Q: The target is the HI0074 family nucleotidyltransferase substrate-binding subunit from Algoriphagus.

Target sequence: MGCEIPCGRCKTIKSHEMSFELAWNMVKDYLEEQGFVDIKSPRSALKKAFEMNILENGHDWMDLLQDRNLTAHTYDEQKASDMEQLIDHKYFPILKALQLSFKQKLDEE

Starting minibinder: SLMLISQLAALTYAIFERQVMVLENSFREEVREAAKKGDEKKIEELRKEFQERYRRRMEEFIESVRFIIRKLRRALQ

Predicted starting complex, target first:
Amino acid sequence: MGCEIPCGRCKTIKSHEMSFELAWNMVKDYLEEQGFVDIKSPRSALKKAFEMNILENGHDWMDLLQDRNLTAHTYDEQKASDMEQLIDHKYFPILKALQLSFKQKLDEE
Amino acid sequence: SLMLISQLAALTYAIFERQVMVLENSFREEVREAAKKGDEKKIEELRKEFQERYRRRMEEFIESVRFIIRKLRRALQ
């Protein structure tokens, strides 16, 4: 009921939300393997990862969290279009960088 | 860690899916603009460019999948 806009933009935002869920859980699992406990939220996982120099661009990740909270359940076509642009140009690149970084970490095992 | 490798696999697939979506959207929009002008030569150029960029992304994805499979096999031994 919340998204009556054509599937393209809704699919982009939904795909981005899925990718972020995968990313922060991967970071959480890595931190738990390193001995950290009580990683219970995306914010805590990302902050700890930045403190441990596991993440680059900490400010971009915090912007991502803030924008994710602001655009949950958006119906506004203009705001959805603005968010799609932001995902494509700012947030997808940091997700891709994280994936490559973790691929490197597994290669070093 | 089997869990970490599995999370990386899921993220790798999600990134590939997103990259293809971006390529398709860009191609569709550029073809639409060229079609408004009747520029058939431009449309053919766009088709070839799209096919090449898709092929490169697929090759990168396959390399990542091979890497992940190697890590999974080692983790399961």

A: All structures and binding effects here are computed predictions, not measurements.

Q: Does swapping L11G+F67Y into the binder give the target a stronger partner?

A: No, a far weaker one is predicted, so the starting design stays. Binder Leu11, on the first helix, rests against target Leu22, Ala23, Met26 and Gln99. Binder Phe67, on the second, lies against target Lys103, Leu106 and Asp107. The variant has no reliable placement. Glycine removes a hydrophobic side chain and tends to loosen helices, making it the likelier culprit, though neither swap is tested alone.

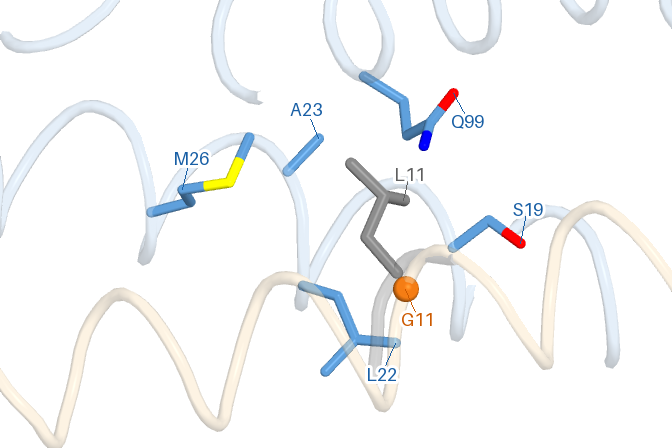
L11G on the earlier pose, with the old side chain gray, the new residue orange, and target Leu22, Ala23 and Met26 blue. Dashes in these pictures mark polar contacts in a single prediction; the text follows the consensus of the predictions, so the two can differ.

Q: With M3S+A10V+T12Q+R18W, does the binder become less sticky toward the target?

A: No, about equally sticky in the prediction, and the swaps are dropped. Binder Trp18 trades arginine's salt bridge to target Asp88 for a hydrogen bond and reaches target His16, Ile87 and Leu95. Binder Ser3 gains a hydrogen bond to target Asp29, position 12 loses one to target Gln99, and position 10 still touches target Leu22. Binder Glu63 also loses its salt bridge to target Lys103. Gains and losses may cancel.

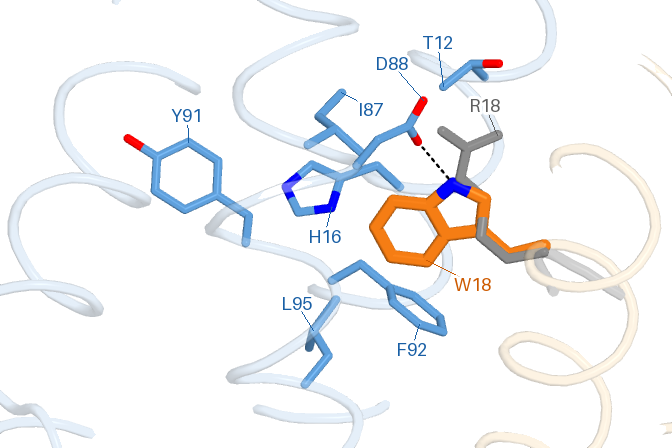
R18W beside target His16, Ile87, Asp88 and Phe92.

Q: Rate I15Y+F67S as positive, negative or null for affinity.

A: Strongly negative, by prediction, with no dependable bound structure. Binder Ile15 normally fits against target Phe92, Lys96 and Gln99, where tyrosine may be too long. Serine at binder position 67 would also give up most of the ring's surface. Either could be responsible.

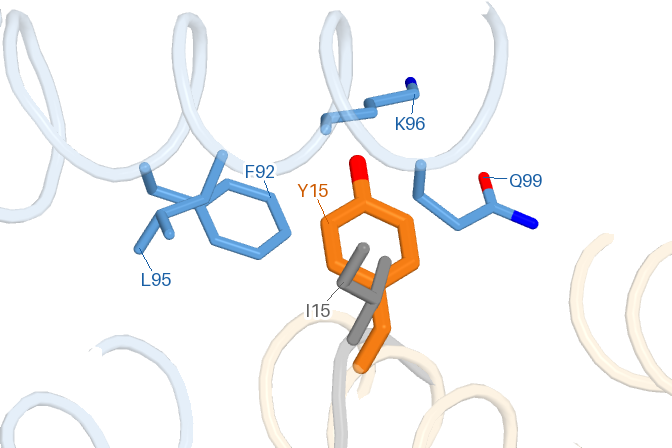
I15Y on the earlier pose, near target Phe92, Lys96 and Gln99.

Q: Does L11M+I15F+F67L make a stronger partner than the best design so far?

A: No, the predicted partner is much weaker. All three binder positions stay hydrophobic, so shape presumably matters as well as greasiness. The variant cannot be placed with confidence, leaving no new contacts to show which swap hurts.

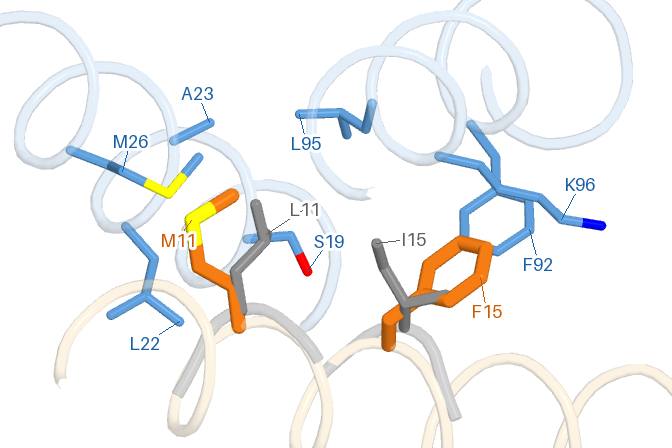
L11M+I15F on the earlier pose, with target Leu22, Met26, Phe92 and Leu95.

Q: Is the binder less sticky with M3R+L8H?

A: No, it is predicted to be stickier, and this becomes the best design so far. Binder Met3 only grazes target Asp29, whereas arginine forms salt bridges with target Asp29 and Glu32. Binder His8 keeps leucine's contacts, including target Met26, Phe102 and Leu106, while adding hydrogen bonds to target Gln99 and the backbone at Gln99 and Lys103. Both swaps plausibly help, despite the loss of binder Glu63's salt bridge.

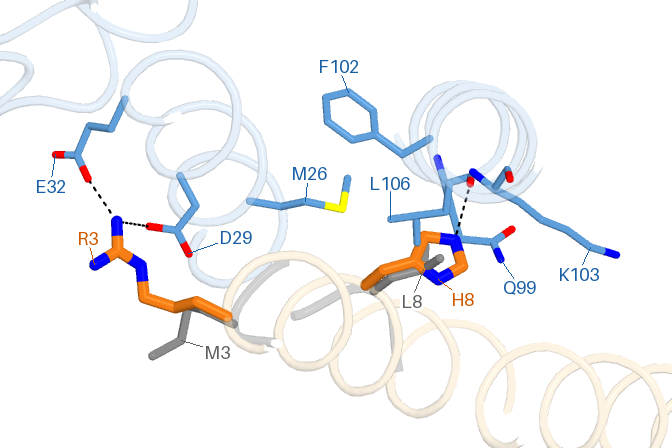
M3R+L8H among target Asp29, Glu32, Gln99 and Lys103.

Q: How does L11A+M21A rate for affinity: positive, negative or null?

A: Heavily negative in the prediction, with no trustworthy pose. Alanine shortens both binder Leu11, which sits against target Ala23 and Met26, and binder Met21, which touches target Lys11. Since alanine suits helices, lost packing seems a better explanation than a weakened helix.

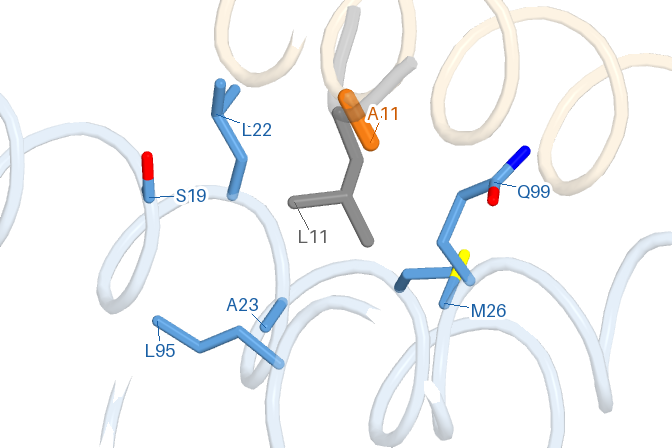
L11A on the earlier pose, facing target Leu22, Ala23 and Met26.

Q: Would R70Y+K71R give the target a stronger partner?

A: No, a far weaker one is expected. Binder Arg70 has no lasting target contact, but binder Lys71 hydrogen-bonds to the backbone of target Leu106 and Asp107 and pairs with the latter's charge. Arginine keeps the positive charge, yet no convincing complex emerges. Its different shape might matter, but the contacts don't explain so large a drop.

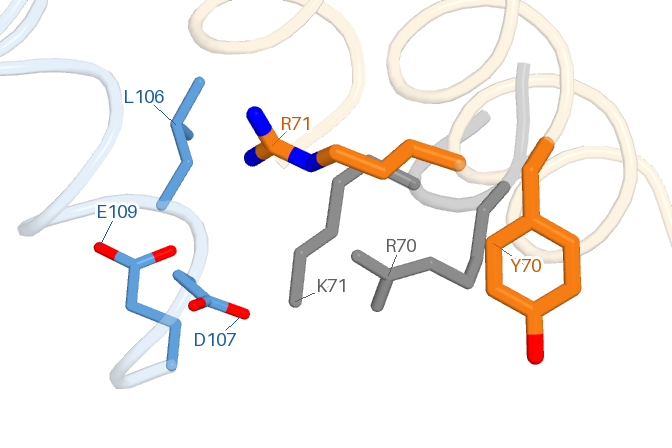
R70Y+K71R on the earlier pose, near target Leu106, Asp107 and Glu109.

Q: Does Q7R+L11F+I15L+N25D leave the binder less sticky?

A: No, stickier as modelled, and all four swaps carry forward. Binder Phe11 keeps leucine's neighbours and extends to target Leu95 and Leu98, suggesting that this hydrophobic pocket has room for a ring. Binder Leu15 also picks up target Leu95. Binder Arg7 adds a salt bridge to target Asp29, while binder Asp25 makes no steady contact. Fuller packing and charge pairing may both contribute.

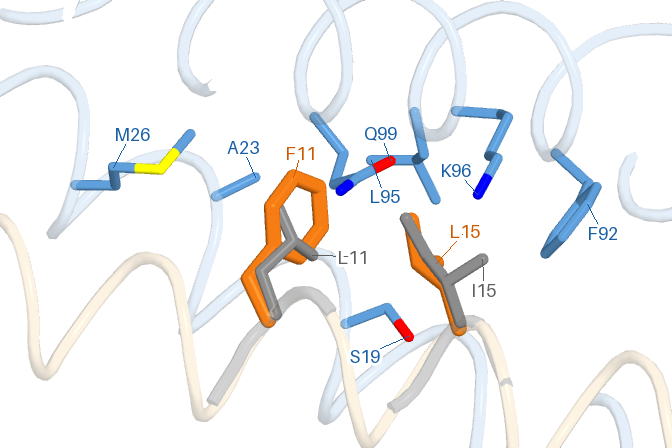
L11F+I15L against target Ala23, Met26, Phe92 and Leu95.

Q: Is S1R+F11N+R18M+F67Y positive, negative or null for affinity?

A: The prediction is sharply negative, and the binder finds no reliable position. The likeliest cause is a small polar asparagine replacing binder Phe11 in its hydrophobic pocket. However, this step also removes the charge that pairs binder Arg18 with target Asp88 and alters two other contacting residues.

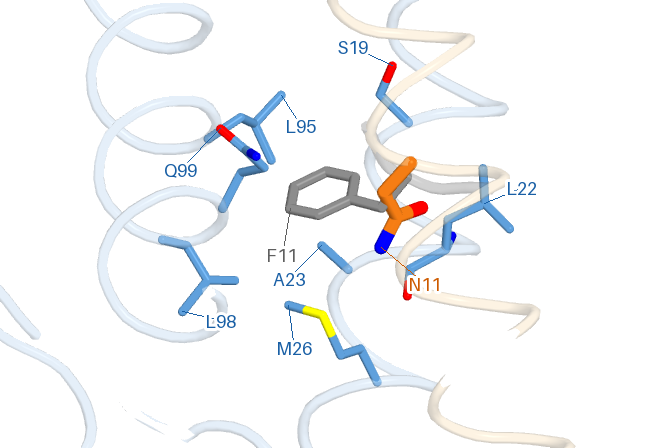
F11N on the earlier pose, amid target Met26, Leu95 and Leu98.

Q: Does the target get a stronger partner from S1K+T12Q?

A: No, a much weaker one is predicted. Binder Lys1 still hydrogen-bonds to target Glu33, through its backbone. Binder Gln12 touches target Gln99 but lacks threonine's hydrogen bond, and binder Lys71 loses its salt bridge to target Asp107. Those losses may matter, but T12Q also appears in an earlier neutral step, so it cannot simply take the blame.

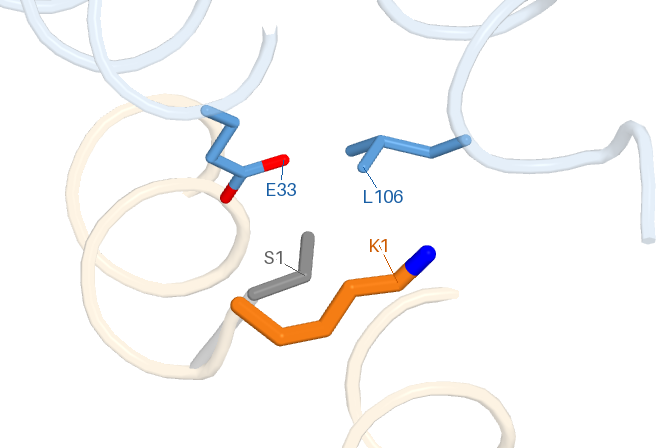
S1K with target Glu33 and Leu106.

Q: With F11E+K71F, does stickiness fall?

A: Yes, predicted stickiness falls steeply, and no credible pose remains. Glutamate at binder position 11 would bury a charge among hydrophobic side chains. Phenylalanine at binder position 71 cannot reproduce lysine's hydrogen bond to target Leu106 or its salt bridge to target Asp107. Both look costly.

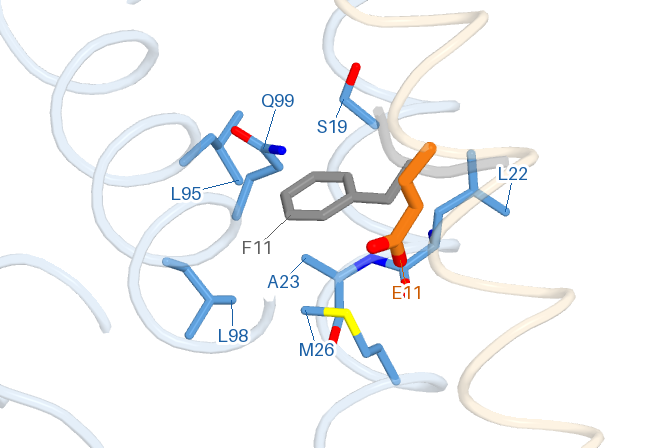
F11E on the earlier pose, surrounded by target Leu22, Met26, Leu95 and Leu98.

Q: Rate A14S+R18L for affinity: positive, negative or null?

A: Positive, according to the prediction, and both swaps are kept. Binder Ala14 only brushes target Ser19, while serine's hydroxyl can hydrogen-bond to it. Binder Leu18 gives up the salt bridge to target Asp88 but adds target Ser15, His16 and Ile87 to its neighbours, so close packing may be worth more there than charge. Further along, binder Asp25 gains a hydrogen bond to target Thr12, and binder Met21 and Val22 make new contacts.

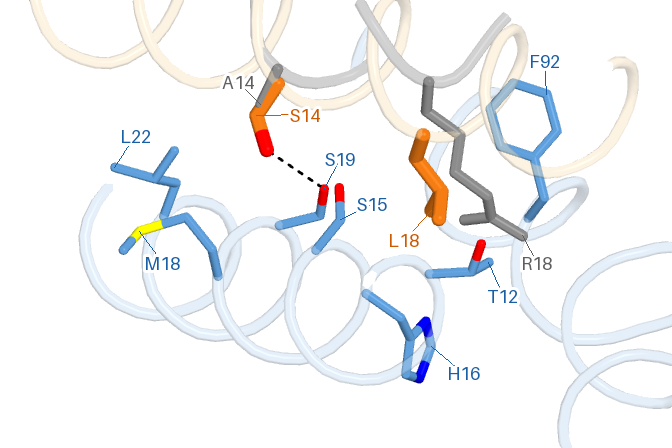
A14S+R18L beside target Ser15, His16, Ser19 and Phe92.

Q: Is I5Q+Q19N+D25M a stronger partner than the best design so far?

A: No, it is computed to be weaker. Binder positions 5 and 19 still touch target Leu106 and Phe92, respectively, though the first is now polar and the second shorter. Binder Met25 removes a negative charge near target Glu84 but loses the hydrogen bond to target Thr12. Binder Ser14 and Met21 also lose some packing, so small costs may be adding up.

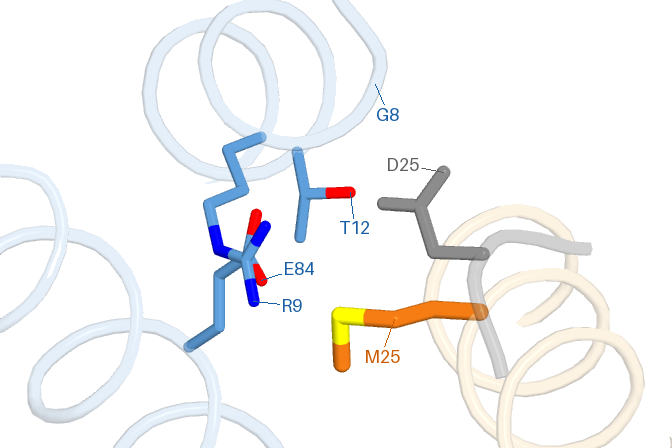
D25M near target Gly8, Thr12 and Glu84.

Q: Does D25A+R74L make the binder less sticky?

A: No, predicted stickiness is about equal, and neither swap is kept. Binder position 74 has no steady target contact either way. Binder Ala25 sheds both the hydrogen bond to target Thr12 and the likely repulsion from target Glu84, which may offset each other.

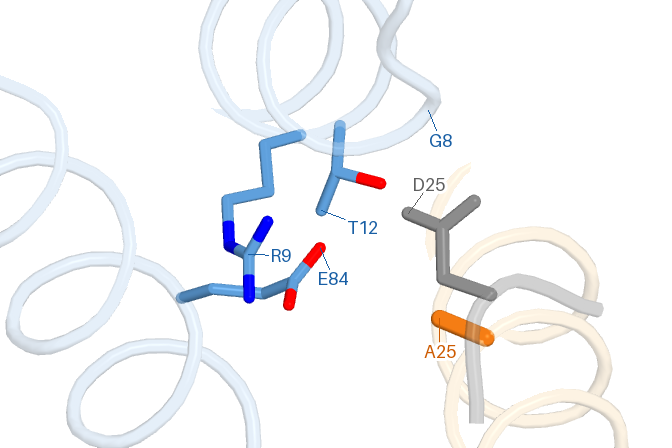
D25A next to target Gly8, Thr12 and Glu84.

Q: Positive, negative or null for L18F+Q19Y+M21L?

A: Most likely null for predicted affinity, so the best design so far stands. Binder Phe18 covers much the same patch as leucine, gaining target Leu95 and losing target Phe92. Binder Tyr19 still meets that Phe92, and binder Leu21 keeps target Lys11 and Thr12 while leaving Ser15. The larger rings seem to rearrange the packing without improving it.

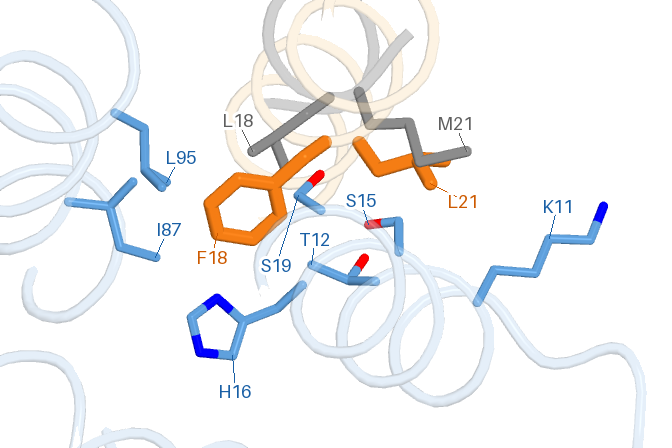
L18F+M21L with target Lys11, Thr12, His16 and Ile87.

Q: Does M21L+V22L+R57Y offer the target a stronger partner?

A: Yes, a stronger one is predicted, and all three swaps carry forward. Binder Val22 touches only target Asp88, whereas the longer leucine also reaches target Thr12, Ile87 and Phe92. That is the most visible gain, since binder Leu21 adds no neighbours and binder Tyr57 has no steady target contact. Still, this step does not isolate it.

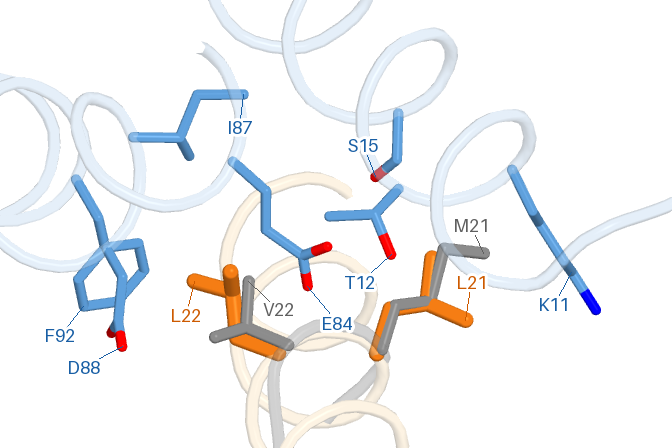
M21L+V22L against target Lys11, Thr12, Ile87 and Phe92.

Q: Is the L18K+F67I+K71H variant less sticky?

A: Yes, far less, as modelled. Binder Lys18 restores a salt bridge to target Asp88 but abandons target Thr12, Ser15, His16 and Ile87, again suggesting that packing outweighs charge here. Binder Ile67 and His71 both stay against target Leu106. Binder His8 loses its hydrogen bonds to the target backbone, however, so the damage may be spread out.

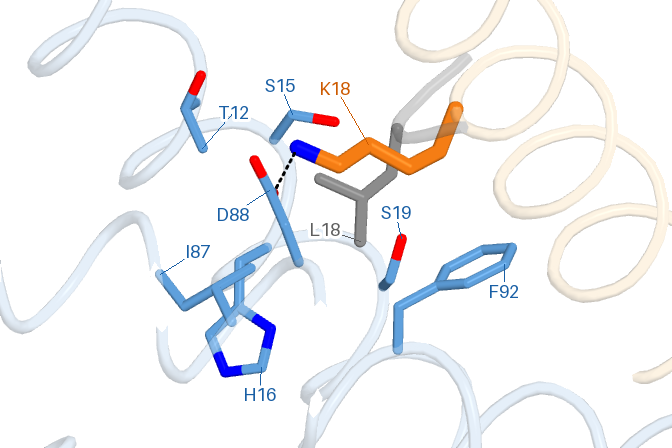
L18K among target Thr12, His16, Asp88 and Phe92.

Q: How would you rate H8Y+D25N for affinity?

A: Null is the expectation, and the swaps are set aside. Binder Tyr8 keeps histidine's neighbours without its hydrogen bonds to the target backbone. Binder Asn25 keeps the bond to target Thr12 and replaces a like-charge encounter with target Glu84 by a hydrogen bond. A loss and a gain may balance, or both may be small.

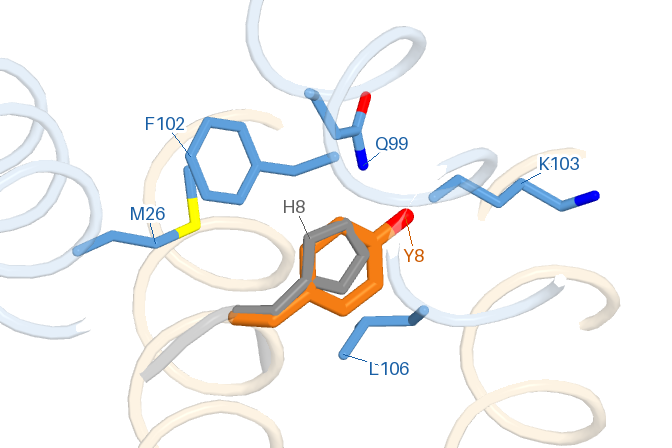
H8Y beside target Met26, Gln99, Phe102 and Lys103.

Q: Does Q19H+L22M+D25N+L46A yield a stronger partner?

A: No, an equivalent one is predicted, so nothing is carried forward. Binder His19 stays on target Phe92, and binder position 46 makes no lasting target contact. Binder Asn25 again hydrogen-bonds to target Glu84, while binder Met22 loses target Thr12 and Ile87, perhaps cancelling any benefit.

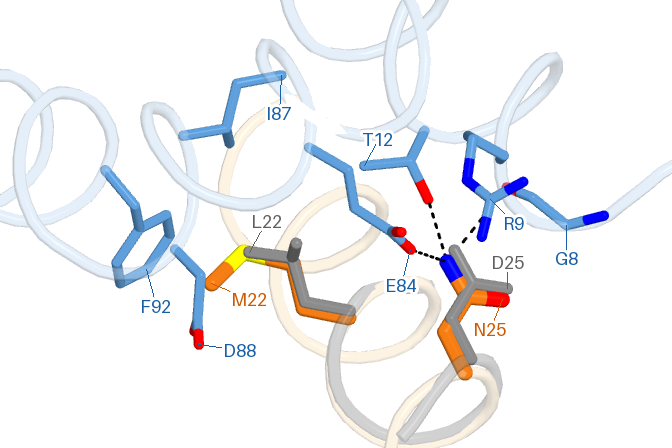
L22M+D25N near target Thr12, Glu84, Asp88 and Phe92.

Q: Which design is best overall?

A: The one combining M3R+Q7R+L8H+L11F+A14S+I15L+R18L+M21L+V22L+N25D+R57Y. It is predicted to bind far better than the start, with a confidently modelled interface.

Final sequence: SLRLISRHAAFTYSLFELQVLLLEDSFREEVREAAKKGDEKKIEELRKEFQERYRRYMEEFIESVRFIIRKLRRALQ

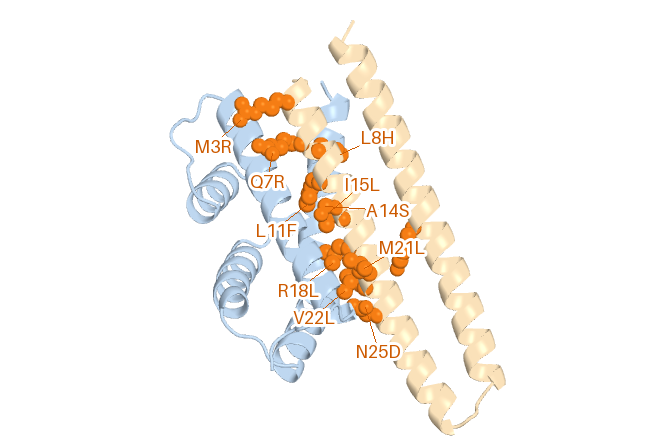
The whole final complex, with the target pale blue, the binder pale orange and side chains that differ from the start as orange spheres.

Q: What does this target want from a binder?

A: The predictions favor a largely hydrophobic face along the binder's first helix. At its centre, binder Phe11 sits among target Leu22, Ala23, Met26, Leu95 and Leu98, and leucines at binder positions 15, 18 and 22 gather around target Phe92. Polar partners border that face: binder Arg3 and Arg7 for the acidic patch at target Asp29, a ring such as histidine at binder position 8, and the small hydroxyls of binder Thr12 and Ser14 for target Gln99 and Ser19. On the second helix, the predictions favor keeping binder Phe67 and Lys71 near target Leu106, since every step altering either fares much worse.

They disfavor tiny, polar or charged residues at binder position 11, aromatic rings at 15, and trading packing for a salt bridge at 18. Binder positions 19 and 25 appear more forgiving. Because every step combines swaps, each of these preferences remains an inference.